# Interface mutations in a minibinder against a bacterial SWIM-type domain-containing protein

Target, a bacterial SWIM-type domain-containing protein: MDLPIVVSMNPMLYTDRSGQKWAVSGEHWVEVPDALTLDEVGKYMIVEQRETPAVSRDVRSWQVQGSKGNTYTVTDNGGTWTCTCPGFGWRRKCKHVEAQKNESR

Starting minibinder, 65 residues: NLEERMRALFSNPEMRRALLNLRLSMRVLRRMLRRAGYSEREVREMVRDFQEQMVDMMEEIVRNQ

A model of the two together, with the target as the first chain:
């Protein structure tokens, strides 16, 4: 299986009774290391980009590099900032958005 | 108690999709456990453990908004 896999919903972490940790989203189950935190889950599962309502074509996007060589997209849609990294999916903020905001001002 | 917690999460529009998605995860888990030979009682207990951990995580996300 090629990792990371694409999922439709933010993954969650589950530790089974044997101590094995899993990243879980919908029908997808992937074994992960015990030390994996939710911030690192993007190595195993990436959330498919959610369609946003077409408000305007005045959207700015940047490609940013993750810590493992992955590329994430930071988007500013009329002042609403998003990122494709797993951390943003769960927290509504991440270091990539914060860094891009600072550089754009 | 767990059922009440899930009902509360279900009324939150942001969590409703996550809960529906969780049902898909549980279906796969039951299949895997039954295929591995666990009894129905064991399957129920392990699925409940999974649900509990997931609900804890979802409540933490809501609490930290």
């Amino acid at each position: 299986m090629d990792l990371p896999i694409v999922v439709s919903m933010n993954p969650m972490l589950y530790t089974d009774r044997s101590g094995q940790k899993w990243a879980v989203s919908g029908e997808h189950w992937v074994e992960v290391p015990d030390a994996l935190t939710l911030d690192e889950v993007g190595k195993y599962m990436i959330v498919e980009q959610r369609e946003t309502p077409a408000v305007s074509r005045d959207v700015r996007s940047w490609q940013v590099q993750g810590s493992k060589g992955n590329t994430y997209t930071v988007t500013d849609n009329g002042g609403t900032w998003t990122c494709t990294c797993p951390g943003f999916g769960w927290r509504r903020k991440c270091k990539h958005v914060e860094a891009q905001k600072n550089e754009s001002r | 108690n767990l059922e009440e917690r899930m009902r509360a999460l279900f009324s939150n529009p942001e969590m409703r999709r996550a809960l529906l998605n969780l049902r898909l995860s549980m279906r796969v888990l039951r299949r895997m456990l039954r295929r591995a030979g666990y009894s129905e009682r064991e399957v129920r207990e392990m699925v409940r453990d999974f649900q509990e951990q997931m609900v804890d995580m979802m409540e933490e996300i809501v609490r930290n908004q």

The site centred on target strand residues M12, L13, Y14, T15, V24 and W29, bordered by target loops carrying S8 to N10, R17, G26, E27 and W90. In the starting complex, binder helix 2 lay against target M9, G26, E27 and W29, while helix 3 ran from target R17 along the M12 to T15 strand to W90.

All structures and binding changes were computational predictions, and none was checked by experiment. Each design was made from, and compared with, the best design up to that point, called the reference. Target residues are labelled as such; all other residues, and all mutations, belong to the binder.

## The target M12 strand and neighbouring loops

Design 1, R17Y+A18W+M57Q, improved predicted binding. A18 had only grazed target M9, whereas the much larger W18 reached target M12 and W90. Q57 kept the methionine's packing against target M12 and L13 and added a hydrogen bond to the L13 backbone, a suitable partner for an amide. Y17 made little contact but removed a positive charge near target R50. The three contributions could not be separated, and all were carried forward in the new reference.

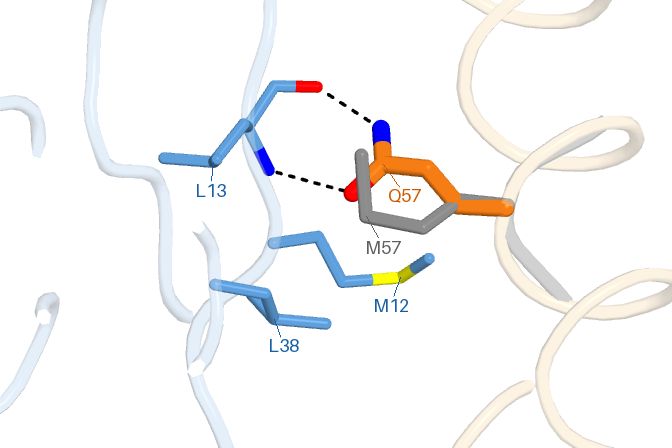
M57Q beside target M12, L13 and L38, with the old binder laid onto the new pose (old side chain gray, new one orange, target residues blue). Here and below, any dashes link polar atoms that lie close in one sampled model; the discussion ignores those that don't recur across predictions.

With E14D+Y17N+E45D+Q57D, design 2 was a much poorer predicted binder. D14 formed a salt bridge with target K93, but N17 had no stable contact and D45 remained marginal. D57 lost both the packing and the backbone hydrogen bond of Q57. Aspartate is shorter than glutamine and lacks its side-chain hydrogen-bond donor, so it may have suited this strand poorly.

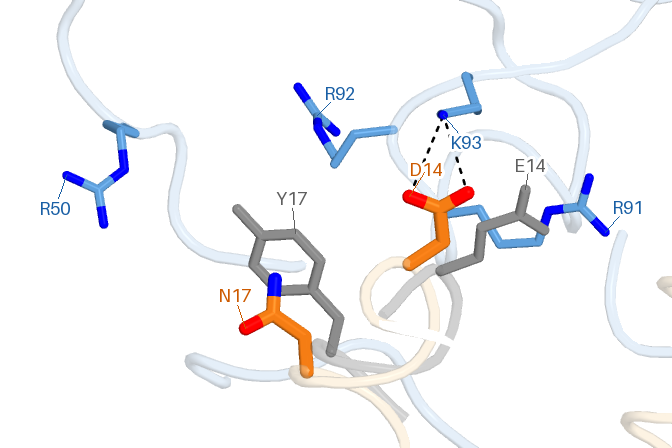
E14D and Y17N with target R50, R91, R92 and K93.

Design 3 carried Y17R+Q57M+V62I and was strongly disfavored by the calculation. R17 only brushed the target, and I62 made no lasting contact. M57 rested against target M12 and L38, but the hydrogen bond to target L13 was gone. This was the clearest contact loss, suggesting that packing alone did not replace the glutamine amide.

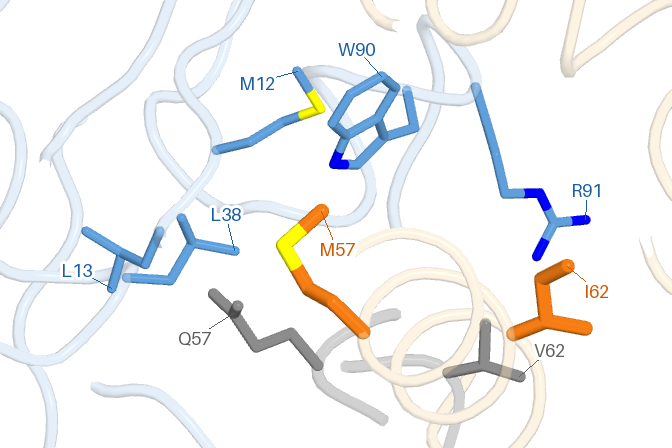
Q57M and V62I with target M12, L13, L38, W90 and R91.

In design 4, E45N+M54D+V62I left predicted binding essentially unchanged. Positions 45 and 62 stayed at the fringe of the interface. D54 still met target M12 but no longer reached target Y14. The contacts did not explain why a charge was tolerated in place of this packed methionine.

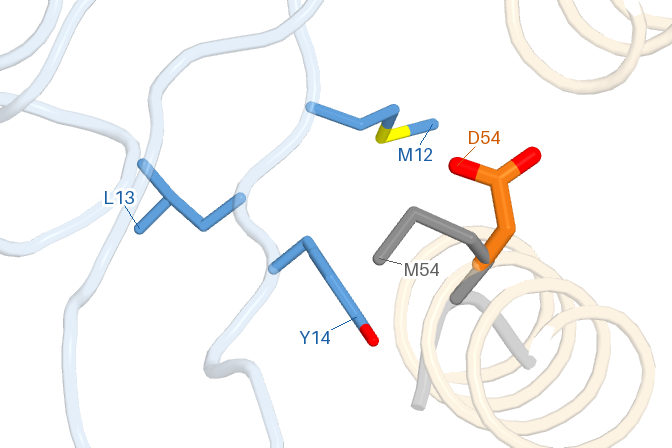
M54D beside target M12, L13 and Y14.

## The surface around target W29, G26 and Y14

The single mutation L29V, design 5, reduced predicted binding. Both leucine and valine lay against target W29, but nearby S25 lost its backbone-to-backbone hydrogen bond with target G26. Valine is shorter, β-branched and less suited to a helix, and may have altered how helix 2 sat on the indole ring.

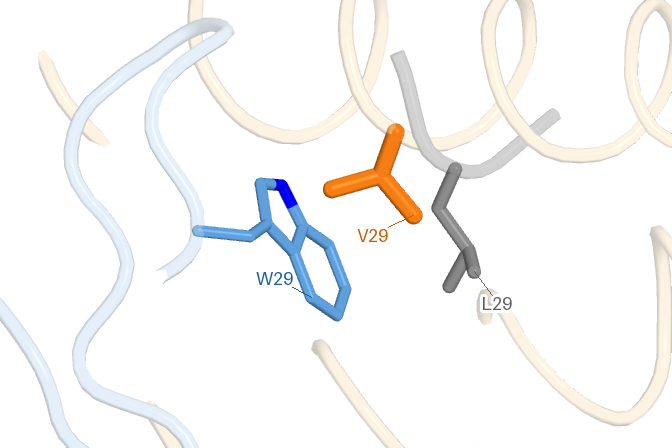
L29V next to target W29.

Design 6, N21D+E45Q+I61A, had little predicted effect. D21 retained contact with target M9 and a hydrogen bond to the target G26 backbone, but lost the bond to target N10. A61 still touched target W90, and Q45 had no stable partner. New contacts from L24 to target E27 and from the S25 backbone to target W29 may have offset the losses.

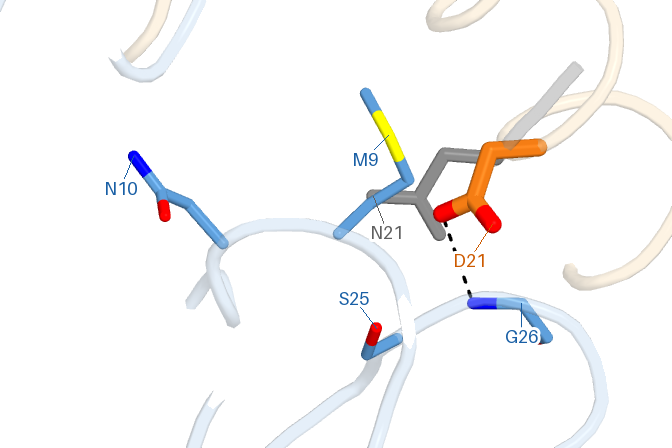
N21D among target M9, N10, S25 and G26.

After Q53N in design 7, predicted binding was about the same. The shorter amide on helix 3 stayed against target Y14 but gave up its hydrogen bond to the target T15 backbone. Elsewhere, some contacts lapsed and S25 gained a bond to target W29. The bond to target T15 therefore appeared dispensable in this setting.

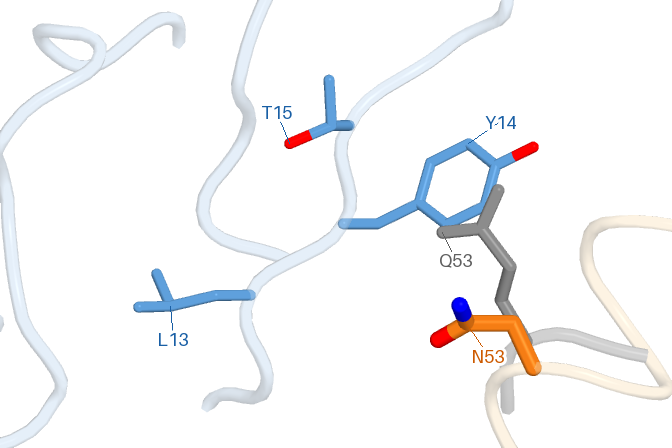
Q53N alongside target L13, Y14 and T15.

For design 8, E45R+F50W+Q53W+V62W, the predicted effect was strongly negative. No reliable pose was obtained, so the new contacts were unknown. In the reference, F50 had nestled among target Y14, V24 and W29, with Q53 also against target Y14. Two tryptophans a helical turn apart may have overcrowded this patch, although no mutation was tested alone.

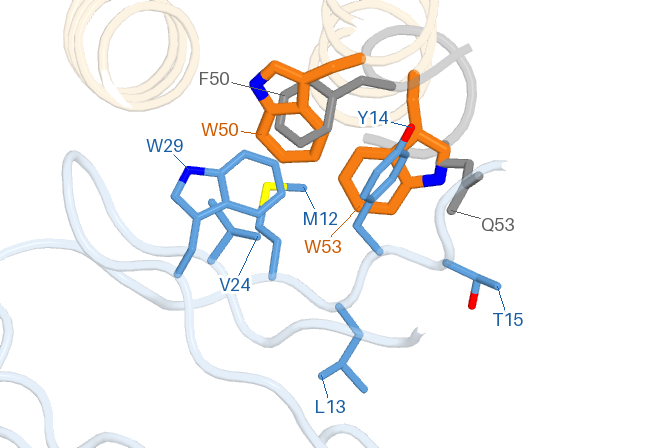
F50W and Q53W with target M12 to T15, V24 and W29.

Design 9 combined E14V+M15I+S25T+E45H, and the modelled interface deteriorated. The binder shifted, with V14 and I15 settling against target W90 and H45 making no stable contact. T25 lost the serine's hydrogen bonds to target G26, and N21 lost its bonds to target N10 and G26. Threonine's extra methyl group may have hindered the close approach of the two backbones, though the new hydrophobic contacts could also have moved the helix.

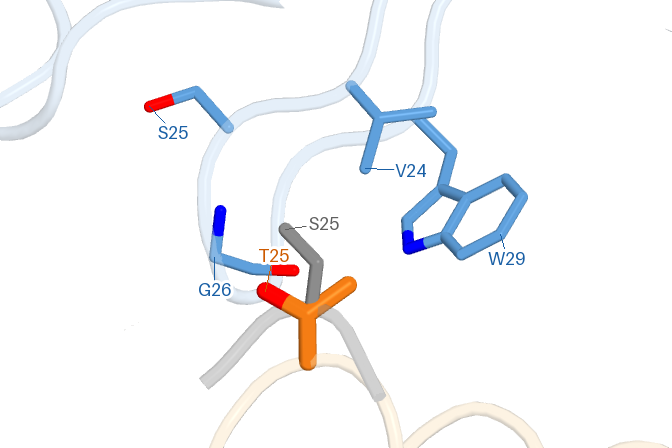
Binder S25T facing target V24, S25, G26 and W29.

Y17F+D49T+F50R, design 10, greatly reduced predicted binding, and the binder could not be placed with confidence. Y17 and D49 had been peripheral, whereas F50 had occupied the largely aromatic patch of target Y14, V24 and W29. Putting a charged arginine there was the most plausible cause, but it was not isolated.

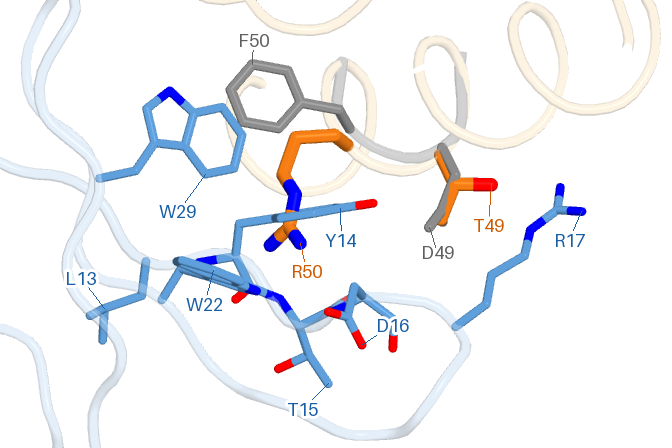
F50R and D49T near target Y14, T15, R17, W22 and W29, with the variant laid onto the earlier design's pose.

## The target M9 loop and the interface margins

Design 11 contained Y17R alone and was roughly neutral in the calculation. The arginine lay against target M9 and hydrogen-bonded to the target S8 backbone, gains perhaps balanced by its proximity to target R50 and by lost contacts at L20 and N21. As V62I had also appeared in a neutral design, this result pointed to Q57M as the likely liability in design 3.

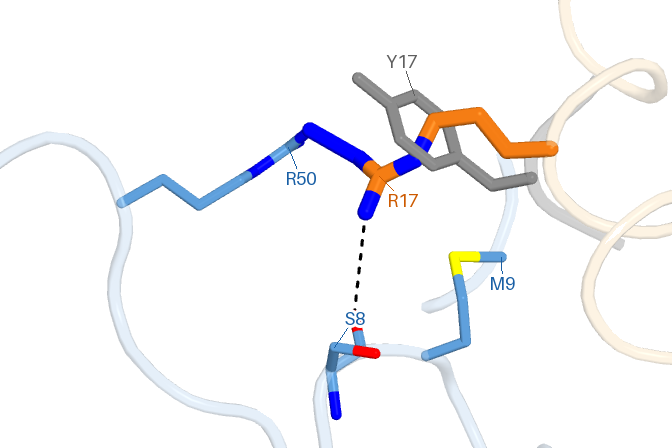
Y17R near target S8, M9 and R50, with the old binder laid onto the new pose.

With Y17G+W18Q+N21H+F50Y, design 12 was a poorer predicted binder. Q18 kept contact with target M12 and W90 and added a hydrogen bond to the target N10 backbone. However, H21 and S25 made no hydrogen bonds to target G26, and Y50 no longer met target V24. Larger side chains at 21 and 50 may have disturbed the fit, and G17, which had no stable contact, may have loosened helix 2.

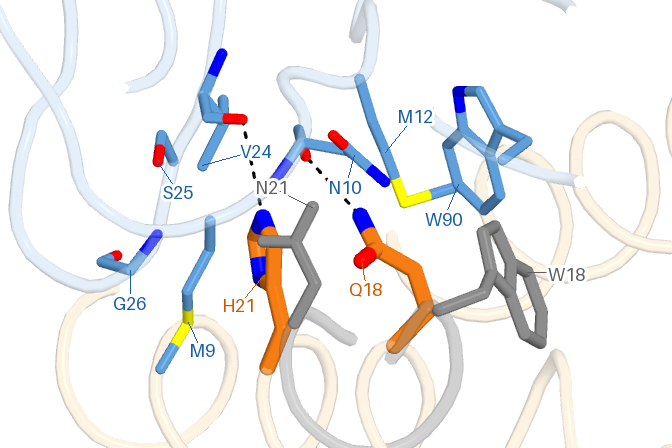
N21H and W18Q with target M9, N10, M12, G26 and W90.

Design 13, E14Q+L20I+S25T+Q57R, was heavily disfavored by the calculation and yielded no trustworthy pose. Previously, E14 had been marginal, L20 had touched target M9, and S25 and Q57 had bonded to the target backbone at G26 and L13. Added bulk at these two backbone contacts was a possible explanation, consistent with S25T also appearing in design 9.

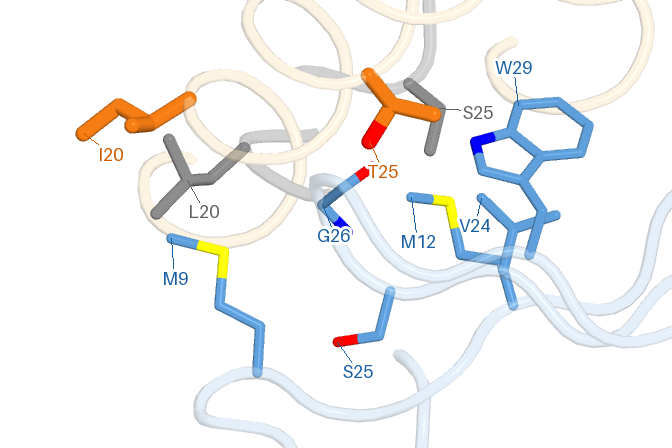
Binder S25T and L20I with target M9, M12, V24, S25, G26 and W29.

In design 14, Y17D+Q57R+M58A sharply reduced predicted binding. D17 contacted target R92, and A58 kept only a glancing contact with target W90. R57 left target M12 and L13 for W90, abandoning the backbone hydrogen bond. Every replacement of Q57 had thus accompanied a large predicted loss, although always alongside other mutations.

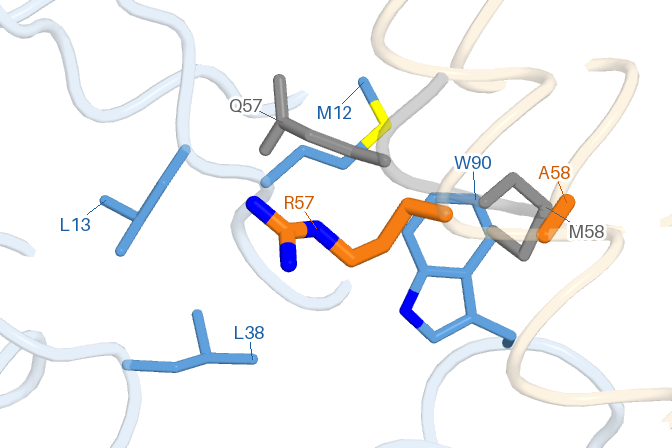
Q57R and M58A with target M12, L13, L38 and W90.

The charge reversal E45K in design 15 left predicted binding practically unchanged. The glutamate had only skimmed target R17, and the lysine made no persistent contact. Charge at this edge of helix 3 seemed to matter little.

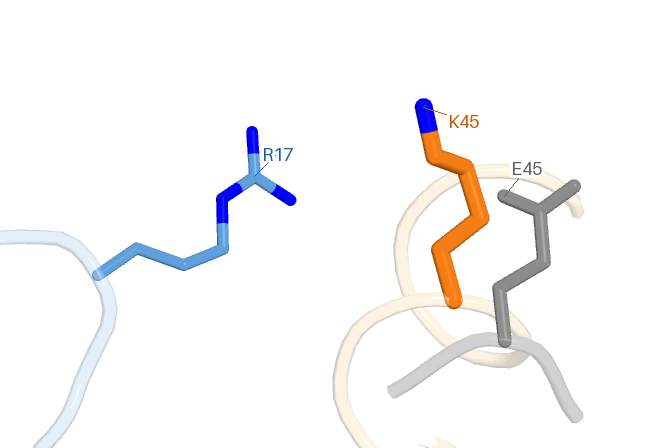
E45K near target R17.

Design 16 introduced E3F+S25A+A36E, with no appreciable predicted effect. Positions 3 and 36 lacked stable target contacts before and after. A25 lost the hydroxyl's hydrogen bond but preserved the backbone-to-backbone bond with target G26. Together with the threonine designs, this suggested that small size mattered more than a hydroxyl at position 25.

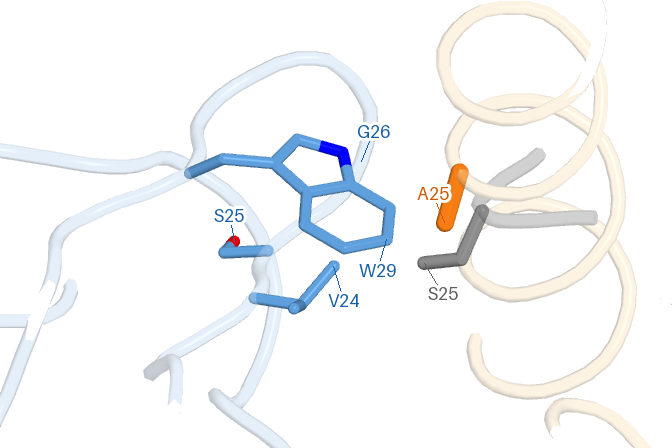
Binder S25A opposite target V24, S25, G26 and W29.

## The target W90 loop

M58N alone, design 17, improved predicted binding. Asparagine stayed against target W90, as methionine had, while N21 gained packing with target M12 and M54 with target L13. S25 exchanged its hydrogen bonds to target G26 for simple packing, and M32 lost contact with target W29. A compact polar side chain may have let helix 3 settle better beside the indole, although these mixed changes gave no clear explanation. This design became the reference.

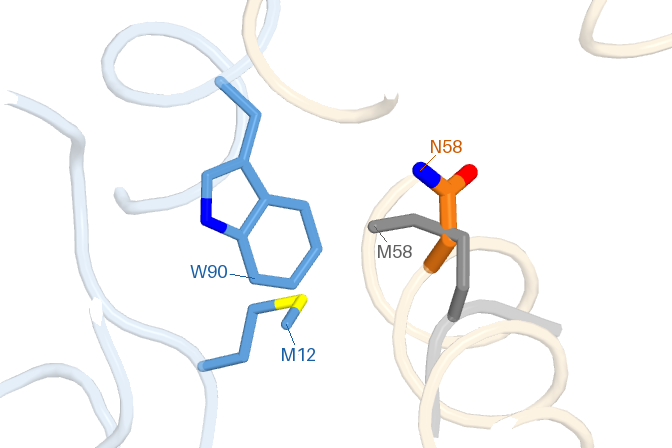
M58N with target M12 and W90.

Design 18, Y17R+S25A+A36R+I61L, was a better predicted binder. R17 hydrogen-bonded to the target S8 backbone despite nearby target R50, A25 restored the backbone bond with target G26, and R36 had no stable contact. L61 kept the isoleucine's contacts with target L38 and P86 but left target W90, which M15 and V62 now touched. Contacts from E14 to target K93, M15 to target R91 and W18 to target M12 were lost. Repacking around target W90 may have helped, but no single mutation could be credited, and all four were retained.

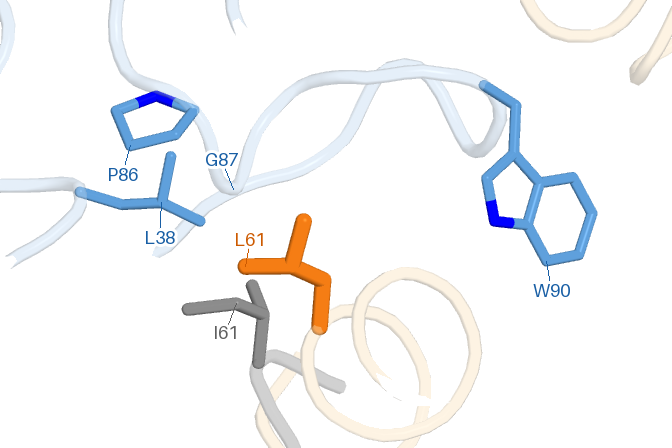
I61L among target L38, P86, G87 and W90.

## The whole interface

Design 18 was the best overall, with a confidently modelled interface and far better predicted binding than the starting design. It differed from the start by A18W+S25A+A36R+M57Q+M58N+I61L, position 17 having returned to arginine. In its model, N58 hydrogen-bonded to target W90.

Final sequence: NLEERMRALFSNPEMRRWLLNLRLAMRVLRRMLRRRGYSEREVREMVRDFQEQMVDQNEELVRNQ

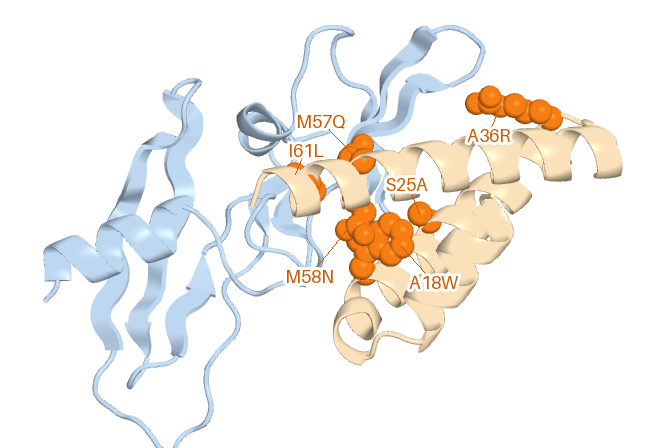
The whole final complex, with the target pale blue, the binder pale orange and side chains that differ from the start as orange spheres.

Overall, the predictions favored a hydrophobic centre flanked by hydrogen bonds to the target backbone. On helix 2, this meant V28, L29 and M32 against target W29, with leucine preferred to valine at 29, and a small serine or alanine at 25 opposite target G26. N21 bonded to the target backbone and R27 paired with target E27, although the latter pairing was never tested. On helix 3, the favored residues were phenylalanine at 50 for target Y14, V24 and W29, glutamine at 57 for the target L13 backbone, and asparagine at 58 beside target W90. Aliphatic side chains at 61 and 62 covered target L38, P86 and W90.

The calculations tolerated arginine or tyrosine at 17, either charge at 45, and shorter polar residues at 53 and 54. They disfavored designs that put threonine at 25, placed a larger or charged residue at 50, or replaced Q57, although these three cautions were inferred from designs with several mutations.